Q: A single arginine sits among the helices, strands and loops of this site on spermine/spermidine acetyltransferase from Sphingobacterium.

The target reads: MIPIVYRRAMESDLTFLLDLLLKTMTQHLIAAALPTTRDSHLQRIKYKFEHAAIIEYNHIPIGLLKTEKGRAHIELIQIQIDPRYQGKGLGKKILKDLINEAIYEGKSISLHVLKTNKAQKLYFSLGFEIIGEDEHSYHMKYSNKDKILKNRSAL

The starting minibinder reads: MELEEAIAFGVDIYLFNLMSHGSSRFDSSSPAMIAGMADIAIEELRDRGLTGYSEEEVERRVVEAYERLRRRR

Predicted starting complex, target first:
Amino acid sequence: MIPIVYRRAMESDLTFLLDLLLKTMTQHLIAAALPTTRDSHLQRIKYKFEHAAIIEYNHIPIGLLKTEKGRAHIELIQIQIDPRYQGKGLGKKILKDLINEAIYEGKSISLHVLKTNKAQKLYFSLGFEIIGEDEHSYHMKYSNKDKILKNRSAL
Amino acid sequence: MELEEAIAFGVDIYLFNLMSHGSSRFDSSSPAMIAGMADIAIEELRDRGLTGYSEEEVERRVVEAYERLRRRR
């Protein structure tokens, strides 16, 4: 198995991240009538940049994992994988790594996903549950069961 | 101008984050989406050291900006 490595994103990664954004997001941005200018892309990349990690596969940058980690909770903000590496089970592996980190640290994980997004089946298969819903999206959460039991005892 | 920029930022970033998980179909708004966009806008205003906004004003402007965006699609 080729290892996946996560490293902190740095300013020197901005060229890679711009290219990754263009490859993964341009059609979505156009369909949503959102700007596709370089400045708009930089704003999106720099949003909570201190939480950004570069995903490396076989020593090659292939993606972005942006998570905001608090004391009891991890918010999955963004995940992007270069199209050349999609469909290889890497997305599942990355999510399992995040789940293992959350278990080790006694934390939960949450995310928002569109109801039409096929990724929700993957999130369900990994143990995420729907905890909220609006017309177009689900709010999903992976609960650390040991953490939940401790929280119940505090009631 | 700073308020308008923060509103546009909140709408843009919320939708971008949502799309980064996959599909980009946004055919209507919901209270949860508006609240999420407003939260990001409010965080941006706070990060710039800007105060004096009501949450209701930010939400109202988010609705206006998002509705304008929807009409362009």

How does the binder meet that arginine?

A: Binder D12 forms a salt bridge with it, target R44. Along the same first helix, binder F16 lies against target L21, M25, L29, R44 and Q78, and binder L18 against a target strand. The following loop and both other helices add contacts. All structures and effects described here are computed predictions, not measurements.

Q: Call the best design so far the parent. Is the F16Y, M19W, F26L, S29R variant predicted to bind less well than the parent?

A: Yes, weaker binding is predicted. Y16 gains a hydrogen bond to target Q80 but loses L29, W19 reaches additionally to target M25 and L34, and loop residue L26 loses target A32. No single mutation can be blamed.

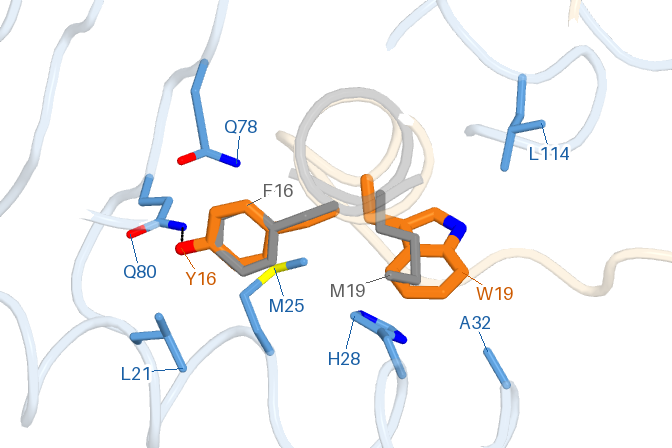
F16Y and M19W, old side chains gray and new orange, with target residues including M25, H28 and Q80 in blue. Throughout, dashed lines are the polar contacts of just the one model drawn; a bond that most other predictions lack is treated as absent in the text.

Q: Say whether S23G with D27T raises predicted binding.

A: It does, and this becomes the parent. These loop positions give up a hydrogen bond to target T116 and packing against H136, while the backbone of binder G22 gains a bond to target N117. Glycine's flexibility may let the loop settle, though T27 could contribute.

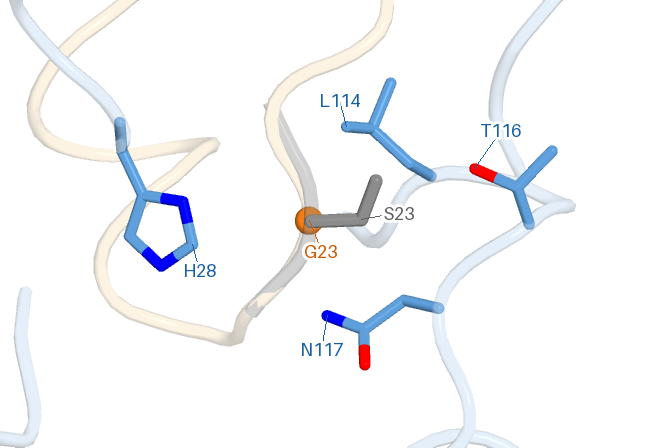
S23G beside target H28, L114, T116 and N117.

Q: Is the L18T, S30K variant a weaker or stronger partner?

A: Much weaker, the prediction suggests. L18 covers target H112, V113 and L114, whereas the smaller, polar threonine keeps only L114. K30 loses serine's hydrogen bond to target D134, and other loop bonds go too, so either mutation may be costly.

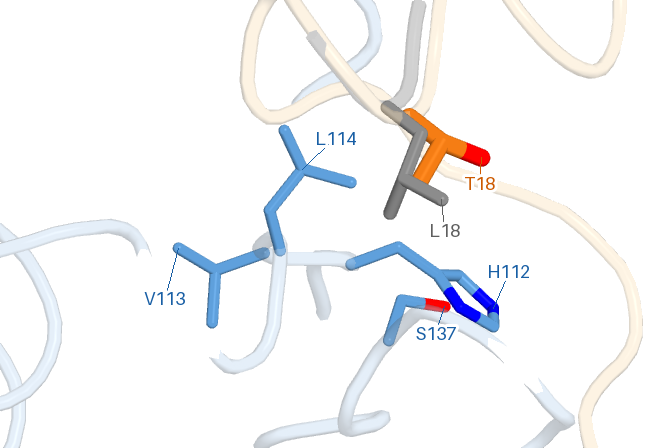
L18T against target H112, V113, L114 and S137.

Q: Are F16I, N17H, L18E and L69A together expected to weaken binding?

A: Yes, weaker binding is expected, in a different pose. I16 moves toward target Y47 and K48, H17 bonds to target E75 in place of Q78, and E18 and A69 have no lasting contact. Losing both leucines plausibly removes hydrophobic anchors.

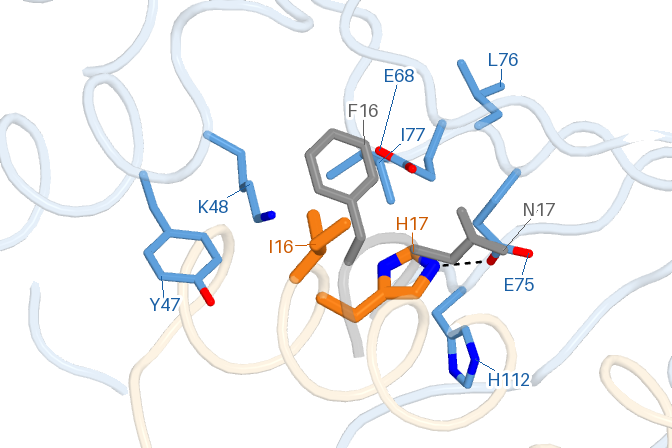
F16I and N17H near target Y47, E75 and I77, with the old binder laid onto the new pose.

Q: Does M1Q with G23A raise predicted binding?

A: It doesn't; it lowers it. Position 1 stays off the target, while A23 adds packing against target H28. That contact doesn't explain the loss, but the loop may need a backbone shape that glycine adopts more easily.

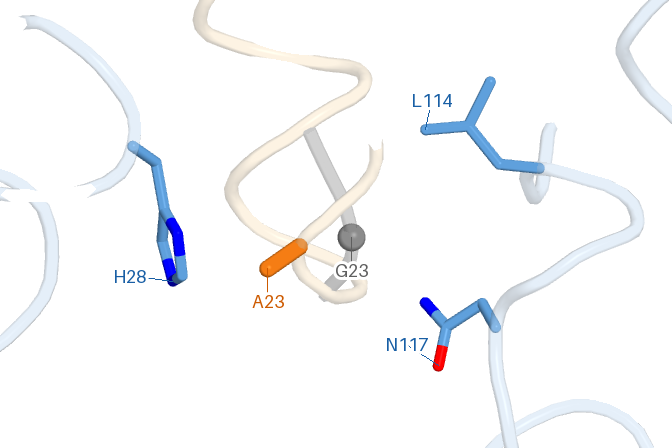
G23A beside target H28, L114 and N117.

Q: Is the H21Q, G36R, Y66F, R73M variant a weaker or stronger partner?

A: Stronger, it appears from the prediction, and all four mutations carry forward. Loop residue Q21 keeps the hydrogen bonds to target N117 and Y123, trading contacts with L76 and I77 for packing against I79 and Y123. On the second helix, R36 reaches target H112 and pairs with the negative D134. M73 keeps only target A32, and F66 stays clear. The credit cannot be divided.

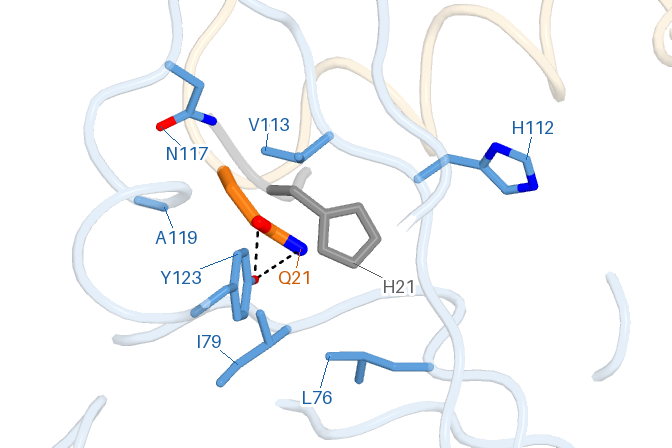
H21Q among target L76, I79, N117 and Y123.

Q: Would the S20M, G23N variant be expected to bind less well than this parent?

A: Yes, far weaker binding is predicted. M20, at the first helix's end, extends to target I79, while binder Q21 loses that contact and its bonds to target N117 and Y123. Methionine may crowd out its neighbour, and asparagine may restrict the loop.

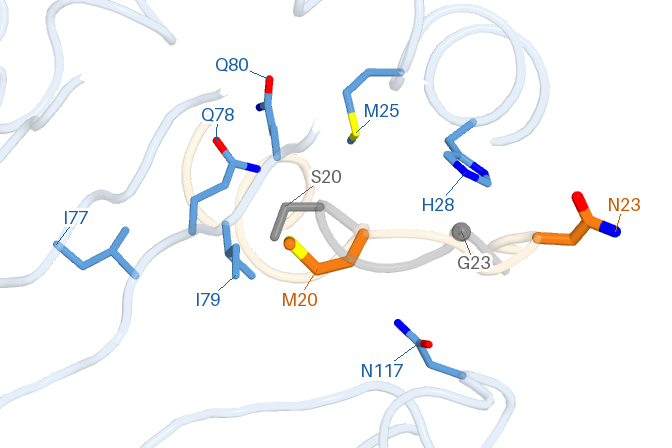
S20M and G23N near target H28, Q78, I79 and N117.

Q: Say whether S29P with M73R raises modelled binding.

A: It doesn't; it lowers it sharply. The terminal residue shifts from target A32 to A33, P29 loses a glancing contact with target E135, and binder Q21 leaves target I79. These small changes hardly explain the drop; proline might strain the loop.

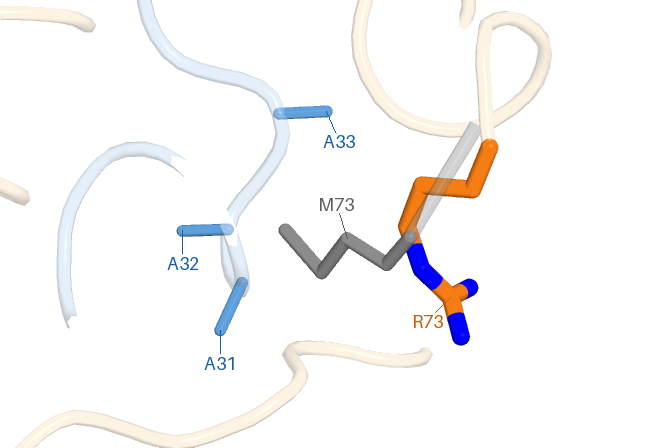
M73R beside target A31, A32 and A33.

Q: Does V11I with S24G make a weaker or stronger partner?

A: Stronger, as modelled, and it is the new parent. I11 has no stable target contact, and position 24 only grazes target L114 and T116 either way. The contacts offer no explanation, though loop freedom or packing within the binder might.

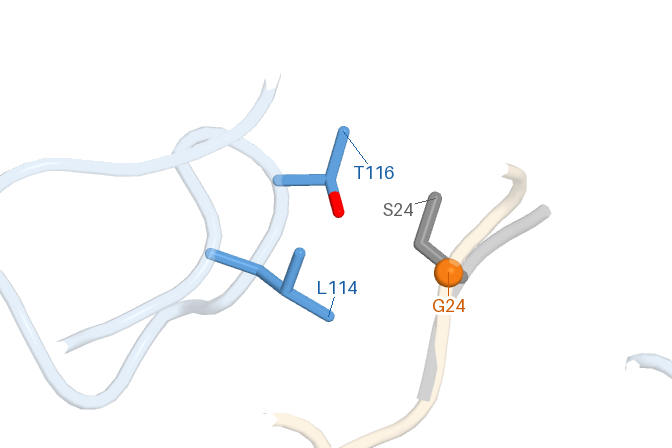
S24G near target L114 and T116.

Q: Is the F16M, F26E, I40K, M73I variant expected to bind less well?

A: Yes, much weaker binding is expected. M16 loses target L21 and E26 loses target L114, although K40 gains a hydrogen bond to target Y47 and I73 retains target A32. A carboxylate is probably a poor substitute for a ring lying against leucine.

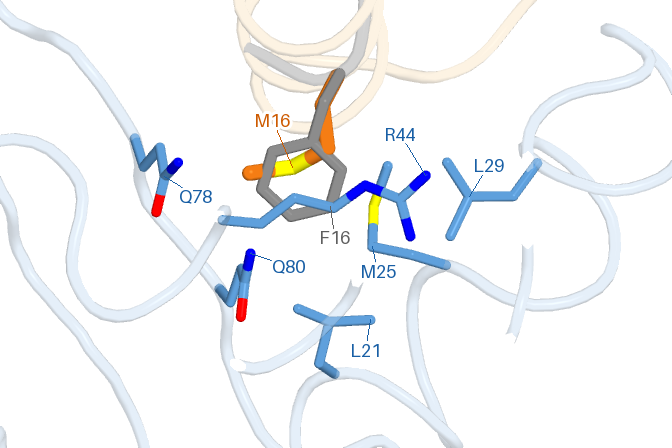
F16M among target L21, M25, R44 and Q78.

Q: Does F26L with T27Y raise computed binding?

A: It doesn't; it lowers it. F26 spans target L114 and H136, but leucine holds only H136. Y27 also meets H136 and the loop gains hydrogen bonds, apparently without making up the difference.

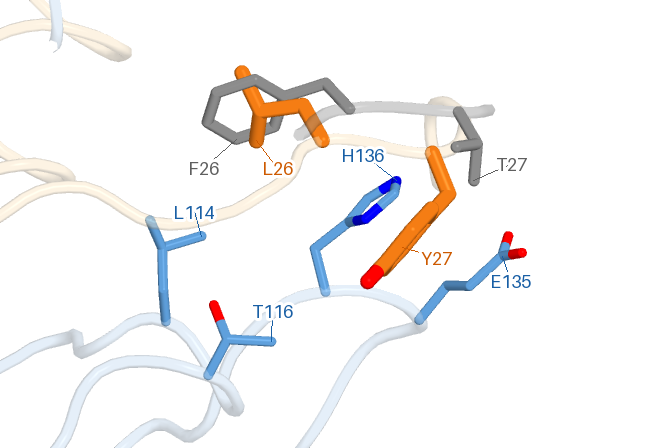
F26L and T27Y beside target L114, T116, E135 and H136.

Q: Is the I13T, F16V, N17Y, L18I variant a weaker or stronger partner?

A: Weaker, by prediction. T13 loses target R44, and V16 keeps only R44. Y17 exchanges the bond to target Q78 for bonds to E75 and H112, while I18 preserves leucine's contacts. Thinner packing along the first helix may be responsible.

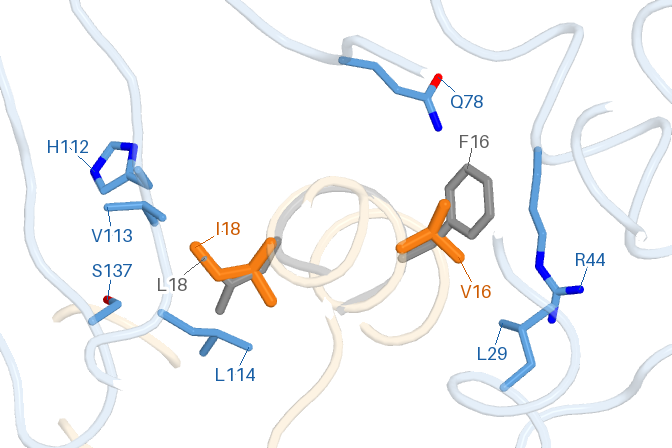
L18I and F16V with target R44, Q78, H112 and L114.

Q: Is F16T with R36Q predicted to bind less well than the parent?

A: No, comparable binding is predicted, and the parent stays. T16 loses target L21, M25 and Q78 but hydrogen-bonds to R44, and Q36 loses the salt bridge to target D134. The new bond may compensate; neither the ring nor that bridge seems indispensable.

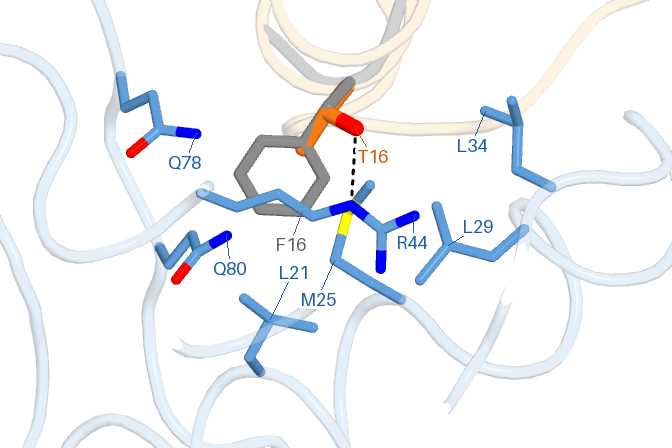
F16T among target L21, M25, R44 and Q78.

Q: Say whether F26L with I40M raises predicted binding.

A: It doesn't; it lowers it greatly. L26 leaves target H136 and only brushes L114, and binder L18 loses target S137. Position 40 skims target Y47 before and after, which points toward the lost ring without isolating it.

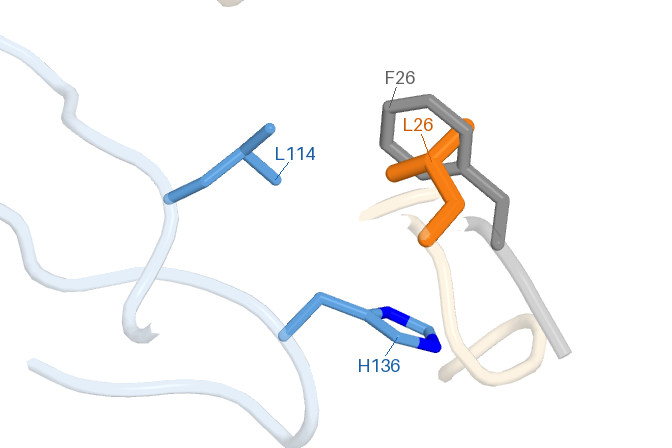
F26L beside target L114 and H136.

Q: Is the A32H, R72Y variant a weaker or stronger partner?

A: Apparently neither, as computed, so the parent is kept. Binder H32 only grazes target H112 and D134, and Y72, like the arginine, grazes target A33. Both helical positions seem peripheral.

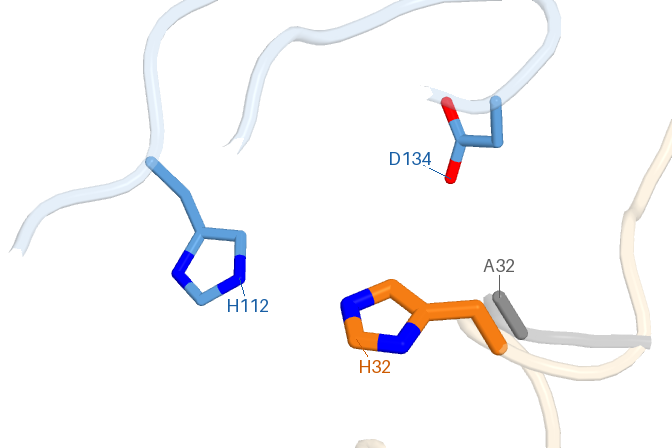
Binder A32H near target H112 and D134.

Q: Would one expect Y14F, A32K, M33V and R36V together to weaken binding?

A: Yes, a large loss is expected. The short valines give up M33's packing against target D134 and H136 and R36's hold on target H112 and D134, while F14 and K32 offer little contact. Since R36Q is tolerated alongside F16T, the missing salt bridge alone is an unlikely explanation.

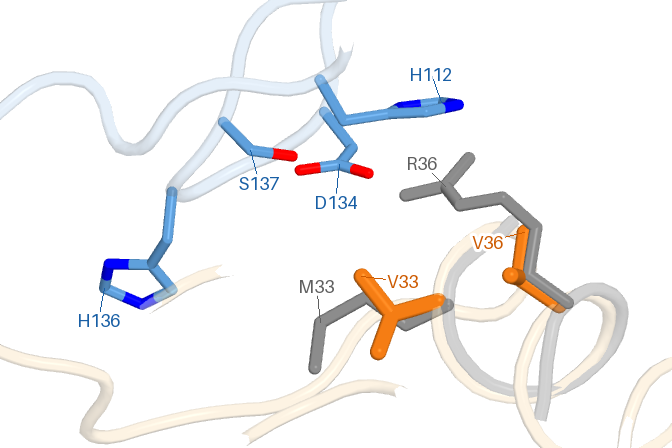
M33V and R36V facing target H112, D134, H136 and S137.

Q: Does N17S with M73W raise modelled binding?

A: It doesn't; it lowers it. S17 loses the hydrogen bond to target Q78 and scarcely reaches I77, whereas W73 adds a bond to the backbone of target A32. Serine may simply be too short.

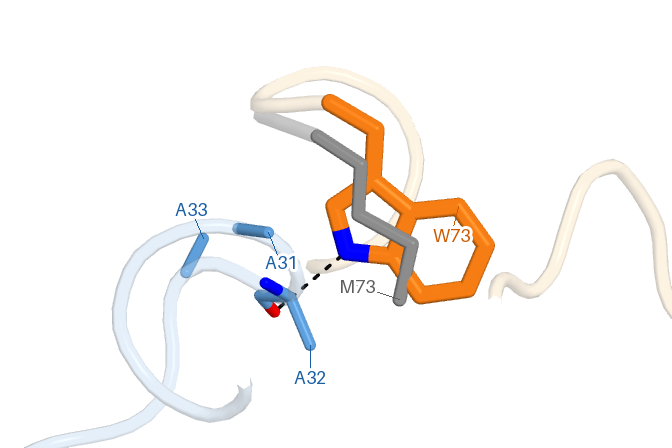
M73W beside target A31, A32 and A33.

Q: Is the F16W, M19L variant a weaker or stronger partner?

A: Weaker, the prediction suggests. W16 adds target L29 and Q80, while L19 keeps target H28 but loses A32. Tryptophan may be too bulky, or branched leucine may lack methionine's reach.

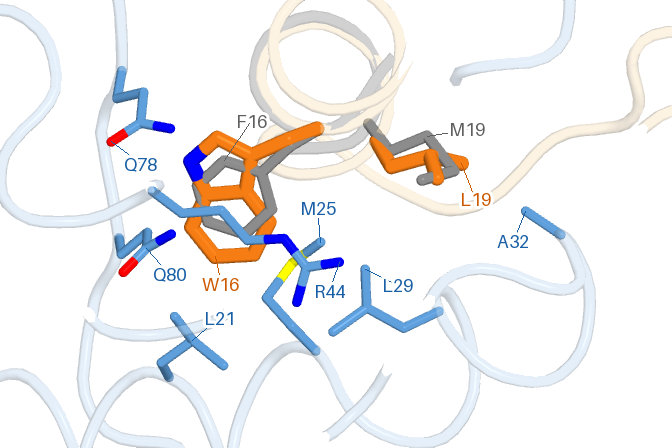
F16W and M19L among target M25, L29, A32 and Q80.

Q: Would the I13S, R25Q, M33H, I40M variant be expected to bind less well?

A: Yes, far weaker binding is predicted. S13 gives up packing against target R44 and Y47, and H33 loses target D134. M40 gains packing on target Y47 and Q25 stays marginal, while binder F26 leaves target H136. Polar replacements at 13 and 33 plausibly loosen both patches.

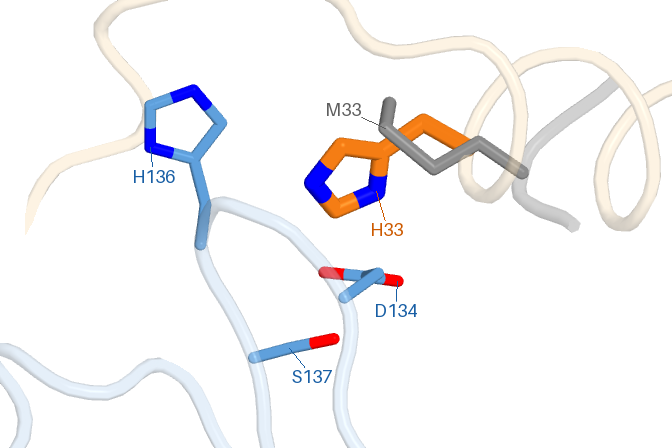
M33H beside target D134, H136 and S137.

Q: Which design comes out best overall?

A: The one carrying V11I, H21Q, S23G, S24G, D27T, G36R, Y66F and R73M. It is predicted to bind far better than the start, with a confidently modelled interface.

Its sequence is: MELEEAIAFGIDIYLFNLMSQGGGRFTSSSPAMIARMADIAIEELRDRGLTGYSEEEVERRVVEAFERLRRRM

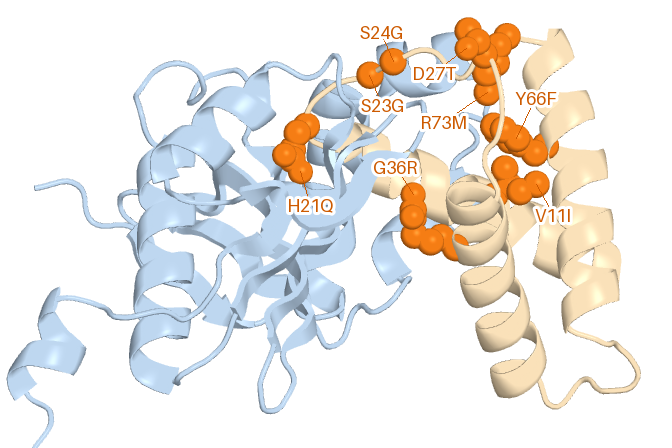
The whole final complex, target pale blue and binder pale orange, with side chains that differ from the start as orange spheres.

Q: What does this target want from a binder?

A: Mutations come in groups here, so each preference is an inference. On the first helix, the predictions favor hydrophobic F9 and I13 against target Y47, L18 against the target strand from H112 to L114, and M19 against target H28 and A32. Binder D12 and N17 supply polar partners for target R44 and Q78. Phenylalanine suits position 16, though threonine is tolerated alongside R36Q.

Around the loop, they favor a small S20, Q21 bonding to target N117 and Y123, glycines at 23 and 24, and aromatic F26 across target L114 and H136. On the second helix they favor long side chains, M33 and R36, reaching target D134, and on the third, L69 against target A33 and L34.

They disfavor variants with polar residues at 13 or 18, bulk at 20 or 23, proline at 29, or no ring at 26, even when new contacts appear elsewhere.